Substitutions in a minibinder against rRNA adenine N(6)-methyltransferase

The target is rRNA adenine N(6)-methyltransferase.

Target sequence: MLQKEVADRIAAPPGSKTYGILSVLVQAFYDVEYLFTVPPEVFNPPPKVNSAVIRCKRNEVTALDCDEKKFKMLVKTAFNQRRKTLRNALKSLTFATAPEEHLLTLRAERLSVADYVQITKCLAD

Starting binder: MSEIARRLVRMVRRISALGSRADLRRAAREAGAEIMPSEKSGVLIYRPPEAPDEIYILAYAPAQ

Here is the predicted structure of the unmutated complex.
Amino acid sequence: MLQKEVADRIAAPPGSKTYGILSVLVQAFYDVEYLFTVPPEVFNPPPKVNSAVIRCKRNEVTALDCDEKKFKMLVKTAFNQRRKTLRNALKSLTFATAPEEHLLTLRAERLSVADYVQITKCLAD
Amino acid sequence: MSEIARRLVRMVRRISALGSRADLRRAAREAGAEIMPSEKSGVLIYRPPEAPDEIYILAYAPAQ
Repeated sequence: MLQKEVADRIAAPPGSKTYGILSVLVQAFYDVEYLFTVPPEVFNPPPKVNSAVIRCKRNEVTALDCDEKKFKMLVKTAFNQRRKTLRNALKSLTFATAPEEHLLTLRAERLSVADYVQITKCLAD
Repeated sequence: MSEIARRLVRMVRRISALGSRADLRRAAREAGAEIMPSEKSGVLIYRPPEAPDEIYILAYAPAQ
């Protein structure tokens, strides 16, 4: 059962244990607020696990300041090797300009949406 | 805000009592909500008409 886990992942901030691909992709376009946990007793019949309610409000970002396909590919590549620094995780990709050094020393869960946008802009066409 | 979230919970509670995923998906759609296609969990998305820039997500697992 993934119910609360999905909600936790969508709402997870950078640096947290549950921050992942879904966190970055949703938060790029939405301000996410965890509202409350719904215990099983609220439902008939009760499920076996807690439920969760979150609110996603469309933020001011109507389009990313980068290629969205490259952004999604970059984020997936980074999180597929989350134990490695970004320098190592992204070594299979070709860059037209060098990403900022301090970002390359971090692991995937430490980077914000804005950080991923900046790295995406560095990718070769 | 909390009123919309409580409306969502009441709606899902009523719908979940219908007992099947097909009935749940259909009833959610009729109420302006949508269940994401997931074989392992229920994720219901509600778009309240009074707040079109908001999406409320209920991560809910039916008893089955």

All structures and effects on binding described here are computed, and none has been measured.

The first mutant carries Y56E and A59M in the binder's third strand, and its predicted affinity is far lower than that of the starting design. Originally, binder Tyr56 lies against target Leu35 and Arg55, while Ala59 touches target Gln3 and hydrogen-bonds through its backbone to Ser51 and Ala52. The mutant cannot be placed reliably on the target, so contacts do not explain the loss. The starting design remains the parent, the best design so far and the basis of the next mutant.

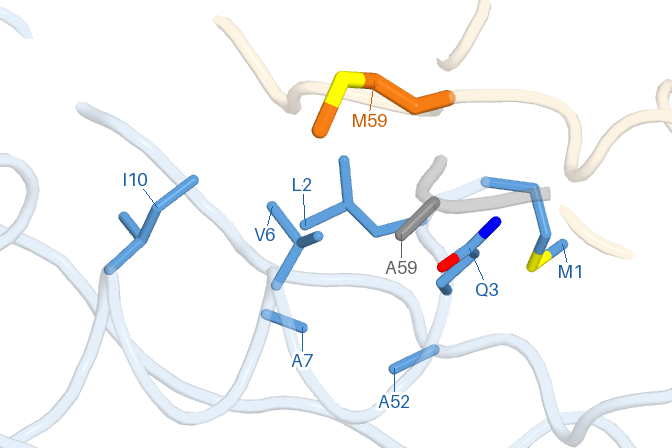
A59M near target Gln3, Val6, Ala7 and Ile10, with the old side chain in gray, the new one in orange and target residues in blue. Here and below, any dashes link polar atoms that lie close in one sampled model; the text goes by what most predictions agree on, which may be fewer bonds.

Combining L58E with A59L is predicted to diminish binding sharply. Binder Leu58 grazes a largely nonpolar patch that includes target Val38, Phe43 and Val53. A carboxylate there would plausibly be costly to strip of water, but without a dependable model of the complex, the effects of the two substitutions cannot be separated.

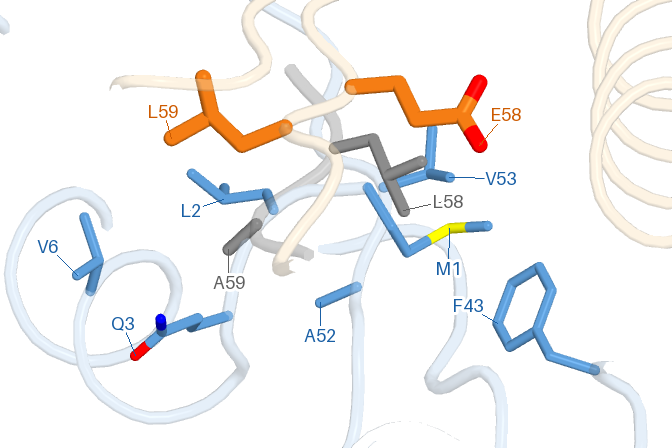
L58E and A59L near target Gln3, Val6, Phe43 and Val53.

With E54V and Y56Q, the design is far less likely to bind, by the model. In the parent, Glu54 rests on target Lys57, and Tyr56 on target Leu35 and Arg55. Again no credible bound arrangement emerges. Removing an acid beside basic target residues, or an aromatic ring that covers them, could account for the decline.

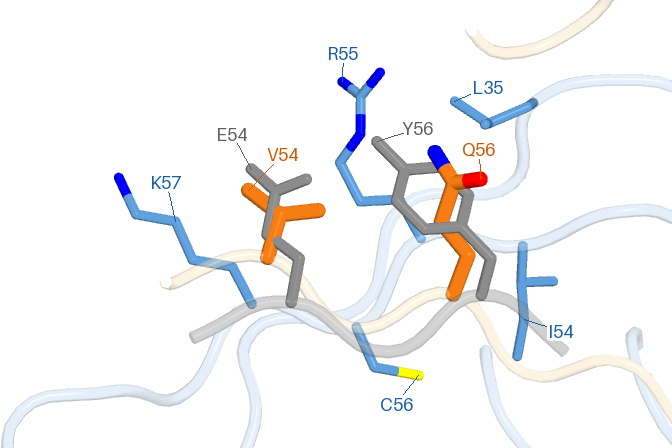
E54V and Y56Q beside target Leu35, Arg55 and Lys57.

L58F together with P62A is predicted to be tolerated, with essentially no change. Binder Phe58 presses against target Val38, Phe43, Ser51 and Val53, which leucine only skims, and binder Ser16 gains contact with Phe43. In the terminal loop, Ala62 loses proline's faint contact with target Pro47. Binder Tyr60 also leaves Phe43 and Ala59 loses its bond to Ser51, so gains and losses may cancel. The parent is retained.

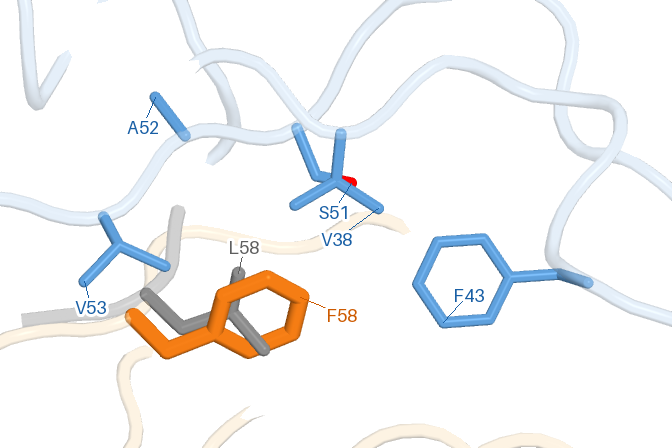
L58F among target Val38, Phe43, Ser51 and Val53.

The pair A59F and P62L is predicted to boost binding. Where alanine reaches only Gln3 on the target helix, Phe59 also meets Val6, Ala7 and Ile10, along with Ile54 on the target strand, and keeps its backbone bonds. The backbones of binder Gly42 and Tyr60 gain bonds to Gln3, and Ser16 replaces Tyr60 against target Phe43. Leu62, like proline, hardly reaches target Pro47, so filling a hydrophobic pocket with Phe59 is the likelier cause. This mutant becomes the parent.

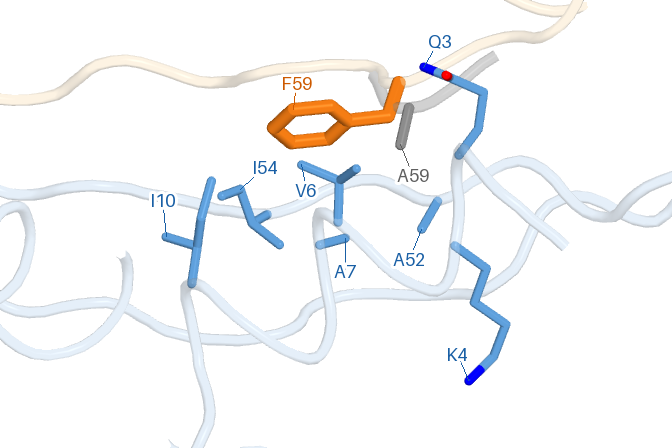
A59F with target Gln3, Val6, Ala7, Ile10 and Ile54.

L8F and S16F, both in the binder's first helix, give a higher predicted affinity. Phe8 settles on target Val53, which leucine only brushes. Phe16 keeps serine's contact with target Phe43 but gives up hydrogen bonds to the Val42 and Asn44 backbones. Binder Met1 now meets target Phe36, and Tyr60 returns to Phe43. Broader nonpolar coverage may outweigh the lost bonds, though neither ring can be credited alone. Both substitutions pass into the new parent.

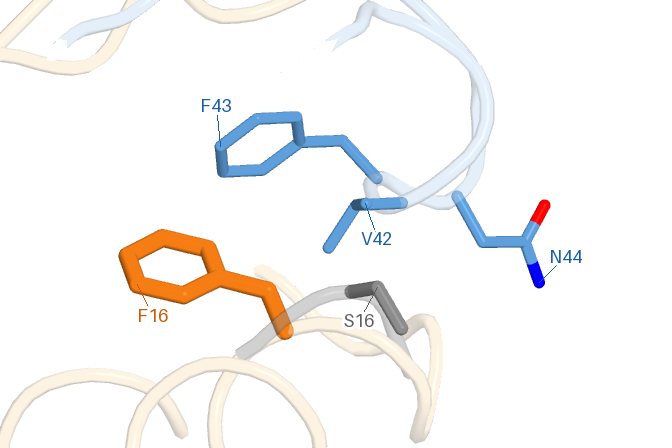
S16F next to target Val42, Phe43 and Asn44.

Introducing R25I and A61P is predicted to be severely damaging. Position 25, in the binder's second helix, makes no lasting target contact with either side chain. At the end of the third strand, Pro61 keeps contact with target Pro47 and adds Val49, but the backbone bonds from binder positions 59 and 61 to target Ser51 disappear. Proline lacks an amide hydrogen and restricts the backbone, which probably suits this strand poorly.

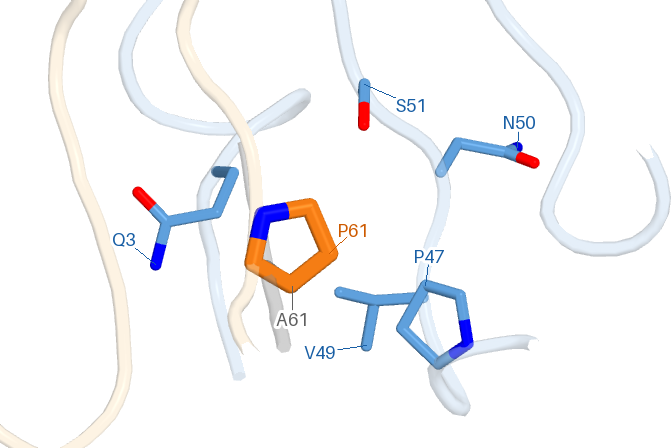
A61P near target Pro47, Val49 and Ser51.

For L24R with F59L, predicted affinity is about unchanged. Leu59 retains target Val6 and Ile54 but loses Gln3, Ala7, Ile10 and the bond to Ser51. Arg24, in the second helix, comes just within reach of target Asn44, while the backbones of binder Phe16 and Ala17 gain bonds to that residue. Leucine may fill enough of the pocket, or the new bonds may compensate. The parent keeps Leu24 and Phe59.

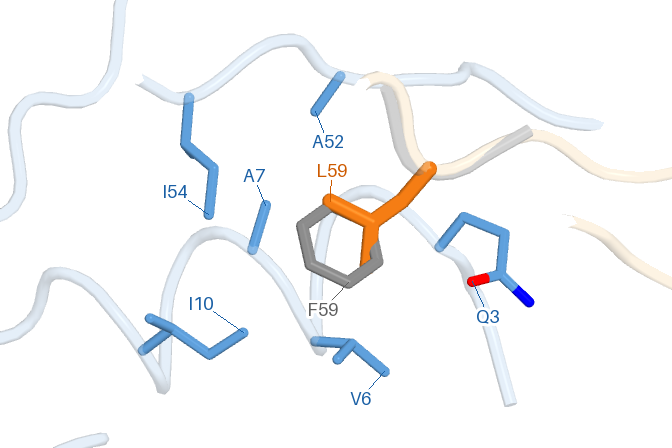
F59L with target Val6, Ala7, Ile10 and Ile54.

On its own, Y60H in the third strand is predicted to diminish binding greatly. Histidine preserves tyrosine's contact with target Phe43, adds Pro47 and hydrogen-bonds to Ser51. However, binder Ala61 loses its own hold on Pro47 and Ser51, and binder Ser41 leaves target Gln3. The smaller, more polar ring seems to gain contacts at its neighbor's expense, so a new hydrogen bond need not be a net benefit.

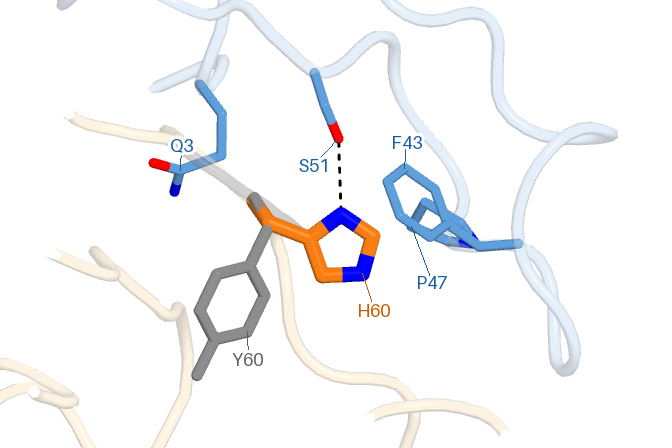
Y60H beside target Phe43, Pro47 and Ser51.

The mutant bearing I55N and L62Y is less likely to bind, by the model. Asn55 maintains strand pairing with target Cys56 and adds a side-chain bond to its backbone, but abandons isoleucine's contact with target Tyr30. Tyr62 stays at the fringe of target Pro47, and binder Ala61 loses Pro47 and Ser51. Either reduced nonpolar contact or a loosened strand end could be responsible.

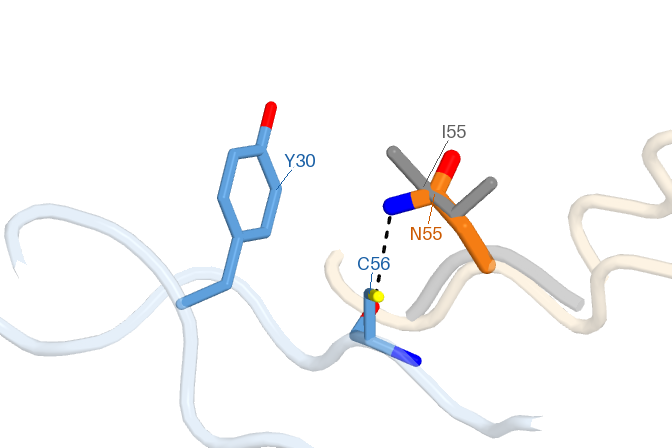
I55N beside target Tyr30 and Cys56.

F16V plus D53Y yields a much lower predicted affinity. Val16 still touches target Phe43, though with a smaller surface to offer. In the loop before the third strand, Tyr53 keeps the backbone bond to target Arg58, but its side chain lies on Arg58 where aspartate lay on Lys57. Losing a negative charge near these basic residues may matter, as may losing the ring at binder position 16.

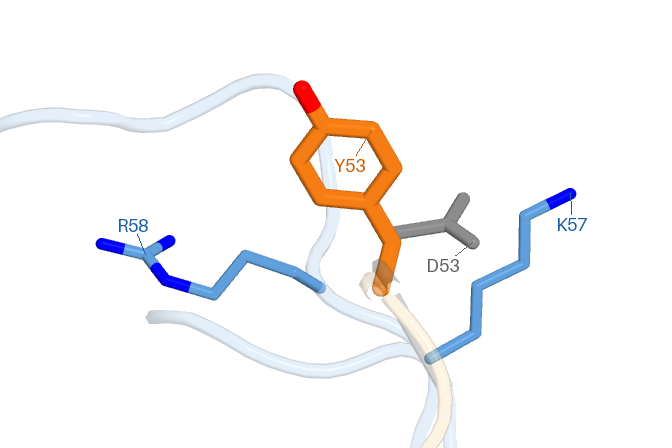
D53Y near target Lys57 and Arg58.

A5R and L58R together are predicted to be highly damaging. Arg5, in the first helix, makes firmer contact with target Leu35 than alanine does and forms a salt bridge to Glu33. Arg58 retains target Val53, reaches Phe43 and bonds to Ser51. Meanwhile binder Met1, Phe59 and Tyr60 lose their links to target Phe36, Ser51 and Phe43, respectively. As with the earlier glutamate, charge at position 58 appears ill suited to the nonpolar patch, although neither case isolates it.

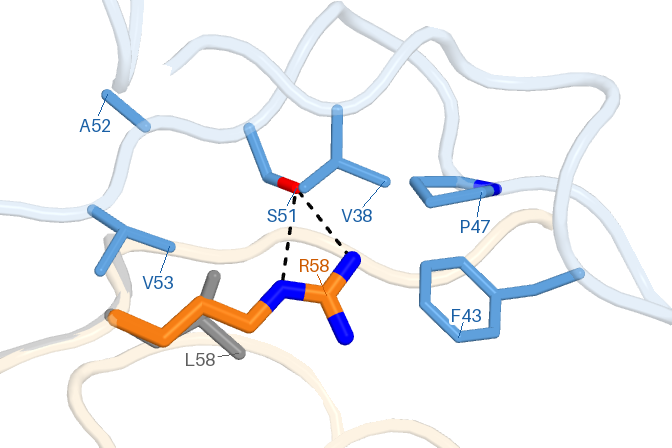
L58R among target Val38, Phe43, Ser51 and Val53.

Y56L combined with L58I makes binding far less likely, by the model. Leu56 only skirts target Leu35 and Ile54, whereas tyrosine lies against Leu35 and Arg55. Ile58 holds target Val53 and adds Ser51. The contacts point more toward the missing tyrosine, consistent with the other mutants that replace it, and suggest that hydrophobicity alone is insufficient at binder position 56.

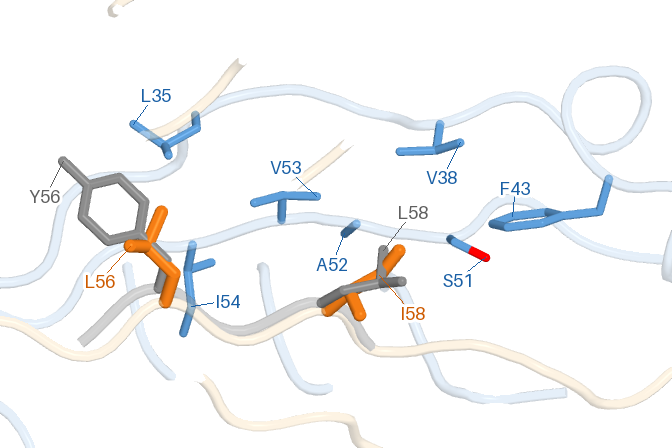
Y56L and L58I near target Leu35, Ser51, Val53 and Ile54.

The substitutions F16I and A63N are predicted to diminish binding steeply. Ile16 touches target Val38 and Val42 as well as Phe43, and binder Tyr56 gains a bond to target Arg55. Against this, Asn63 in the terminal loop loses alanine's contact with target Pro45, and binder Met1 and Tyr60 leave target Phe36 and Phe43. Like valine, the β-branched isoleucine may be a poor replacement for a flat ring in this helix, but Asn63 could also contribute.

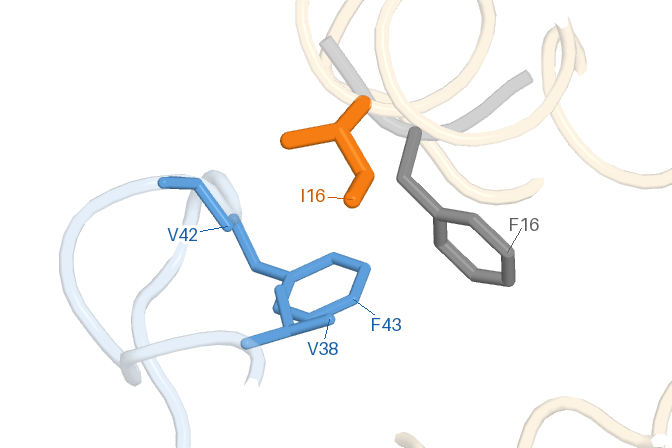
F16I near target Val38, Val42 and Phe43, with the old binder superimposed on the new pose.

When M11L accompanies F59A, predicted affinity is far lower. Neither residue at position 11, in the first helix, steadily engages the target. Ala59 keeps target Gln3 and the backbone bond to Ala52 but vacates Val6, Ala7, Ile10 and Ile54, and the bonds from binder positions 59 and 61 to Ser51 are lost. This supports the inference that the pocket favors a large hydrophobic side chain.

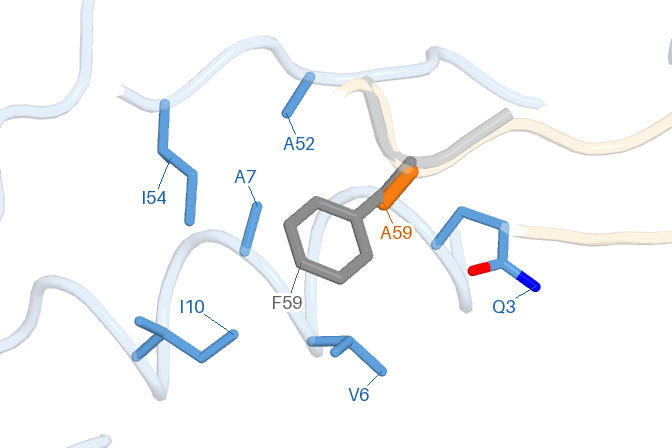
F59A with target Gln3, Val6, Ala7, Ile10 and Ile54.

The single substitution V9Q, in the first helix, is predicted to be advantageous. Glutamine leans on target Phe36, as valine does. Elsewhere, binder Phe16 gains a backbone bond with target Asn44 and Leu58 reaches target Val38, while Ile55 leaves target Tyr30. The local contact does not explain the gain, though glutamine's greater helix propensity may help seat the helix. The substitution is kept.

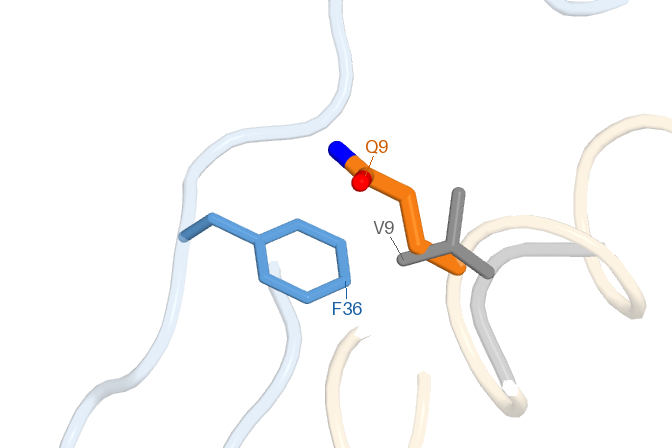
V9Q beside target Phe36.

This last mutant is the best overall. It carries L8F, V9Q, S16F, A59F and P62L, its interface is modelled with confidence, and its predicted affinity is far higher than that of the starting design.

Final binder: MSEIARRFQRMVRRIFALGSRADLRRAAREAGAEIMPSEKSGVLIYRPPEAPDEIYILFYALAQ

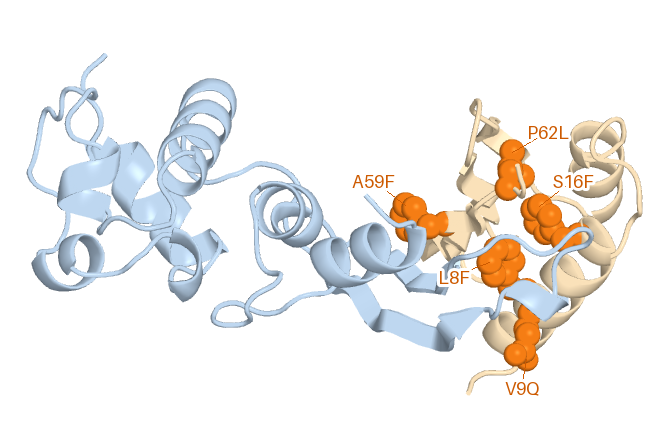
The whole final complex, with the target in pale blue, the binder in pale orange and side chains that differ from the start as orange spheres.

The predictions favor a binder whose third strand and preceding loop pair through the backbone with target Ala52, Ile54, Cys56 and Arg58. On that strand they favor a large hydrophobic residue at position 59, with phenylalanine reaching target Val6, Ala7, Ile10 and Ile54, and leucine tolerated in one context. They also favor Tyr56 over target Leu35 and Arg55, leucine or phenylalanine at 58 near target Val53, and Tyr60 against target Phe43. In the first helix, the preferred set is Phe8, Gln9 and Phe16, facing target Val53, Phe36 and Phe43. Less certainly, they support nonpolar Ile55 and the acidic Asp53 and Glu54 near the target's basic residues, with Glu54 forming a salt bridge to Arg55 in the final model.

The predictions disfavor histidine at binder position 60. On the weaker evidence of paired substitutions, they also disfavor alanine at 59, charge at 58, loss of the ring at 56, β-branched residues at 16 and proline at 61. Added polar contacts appear to offer little when they displace existing nonpolar contacts or backbone hydrogen bonds.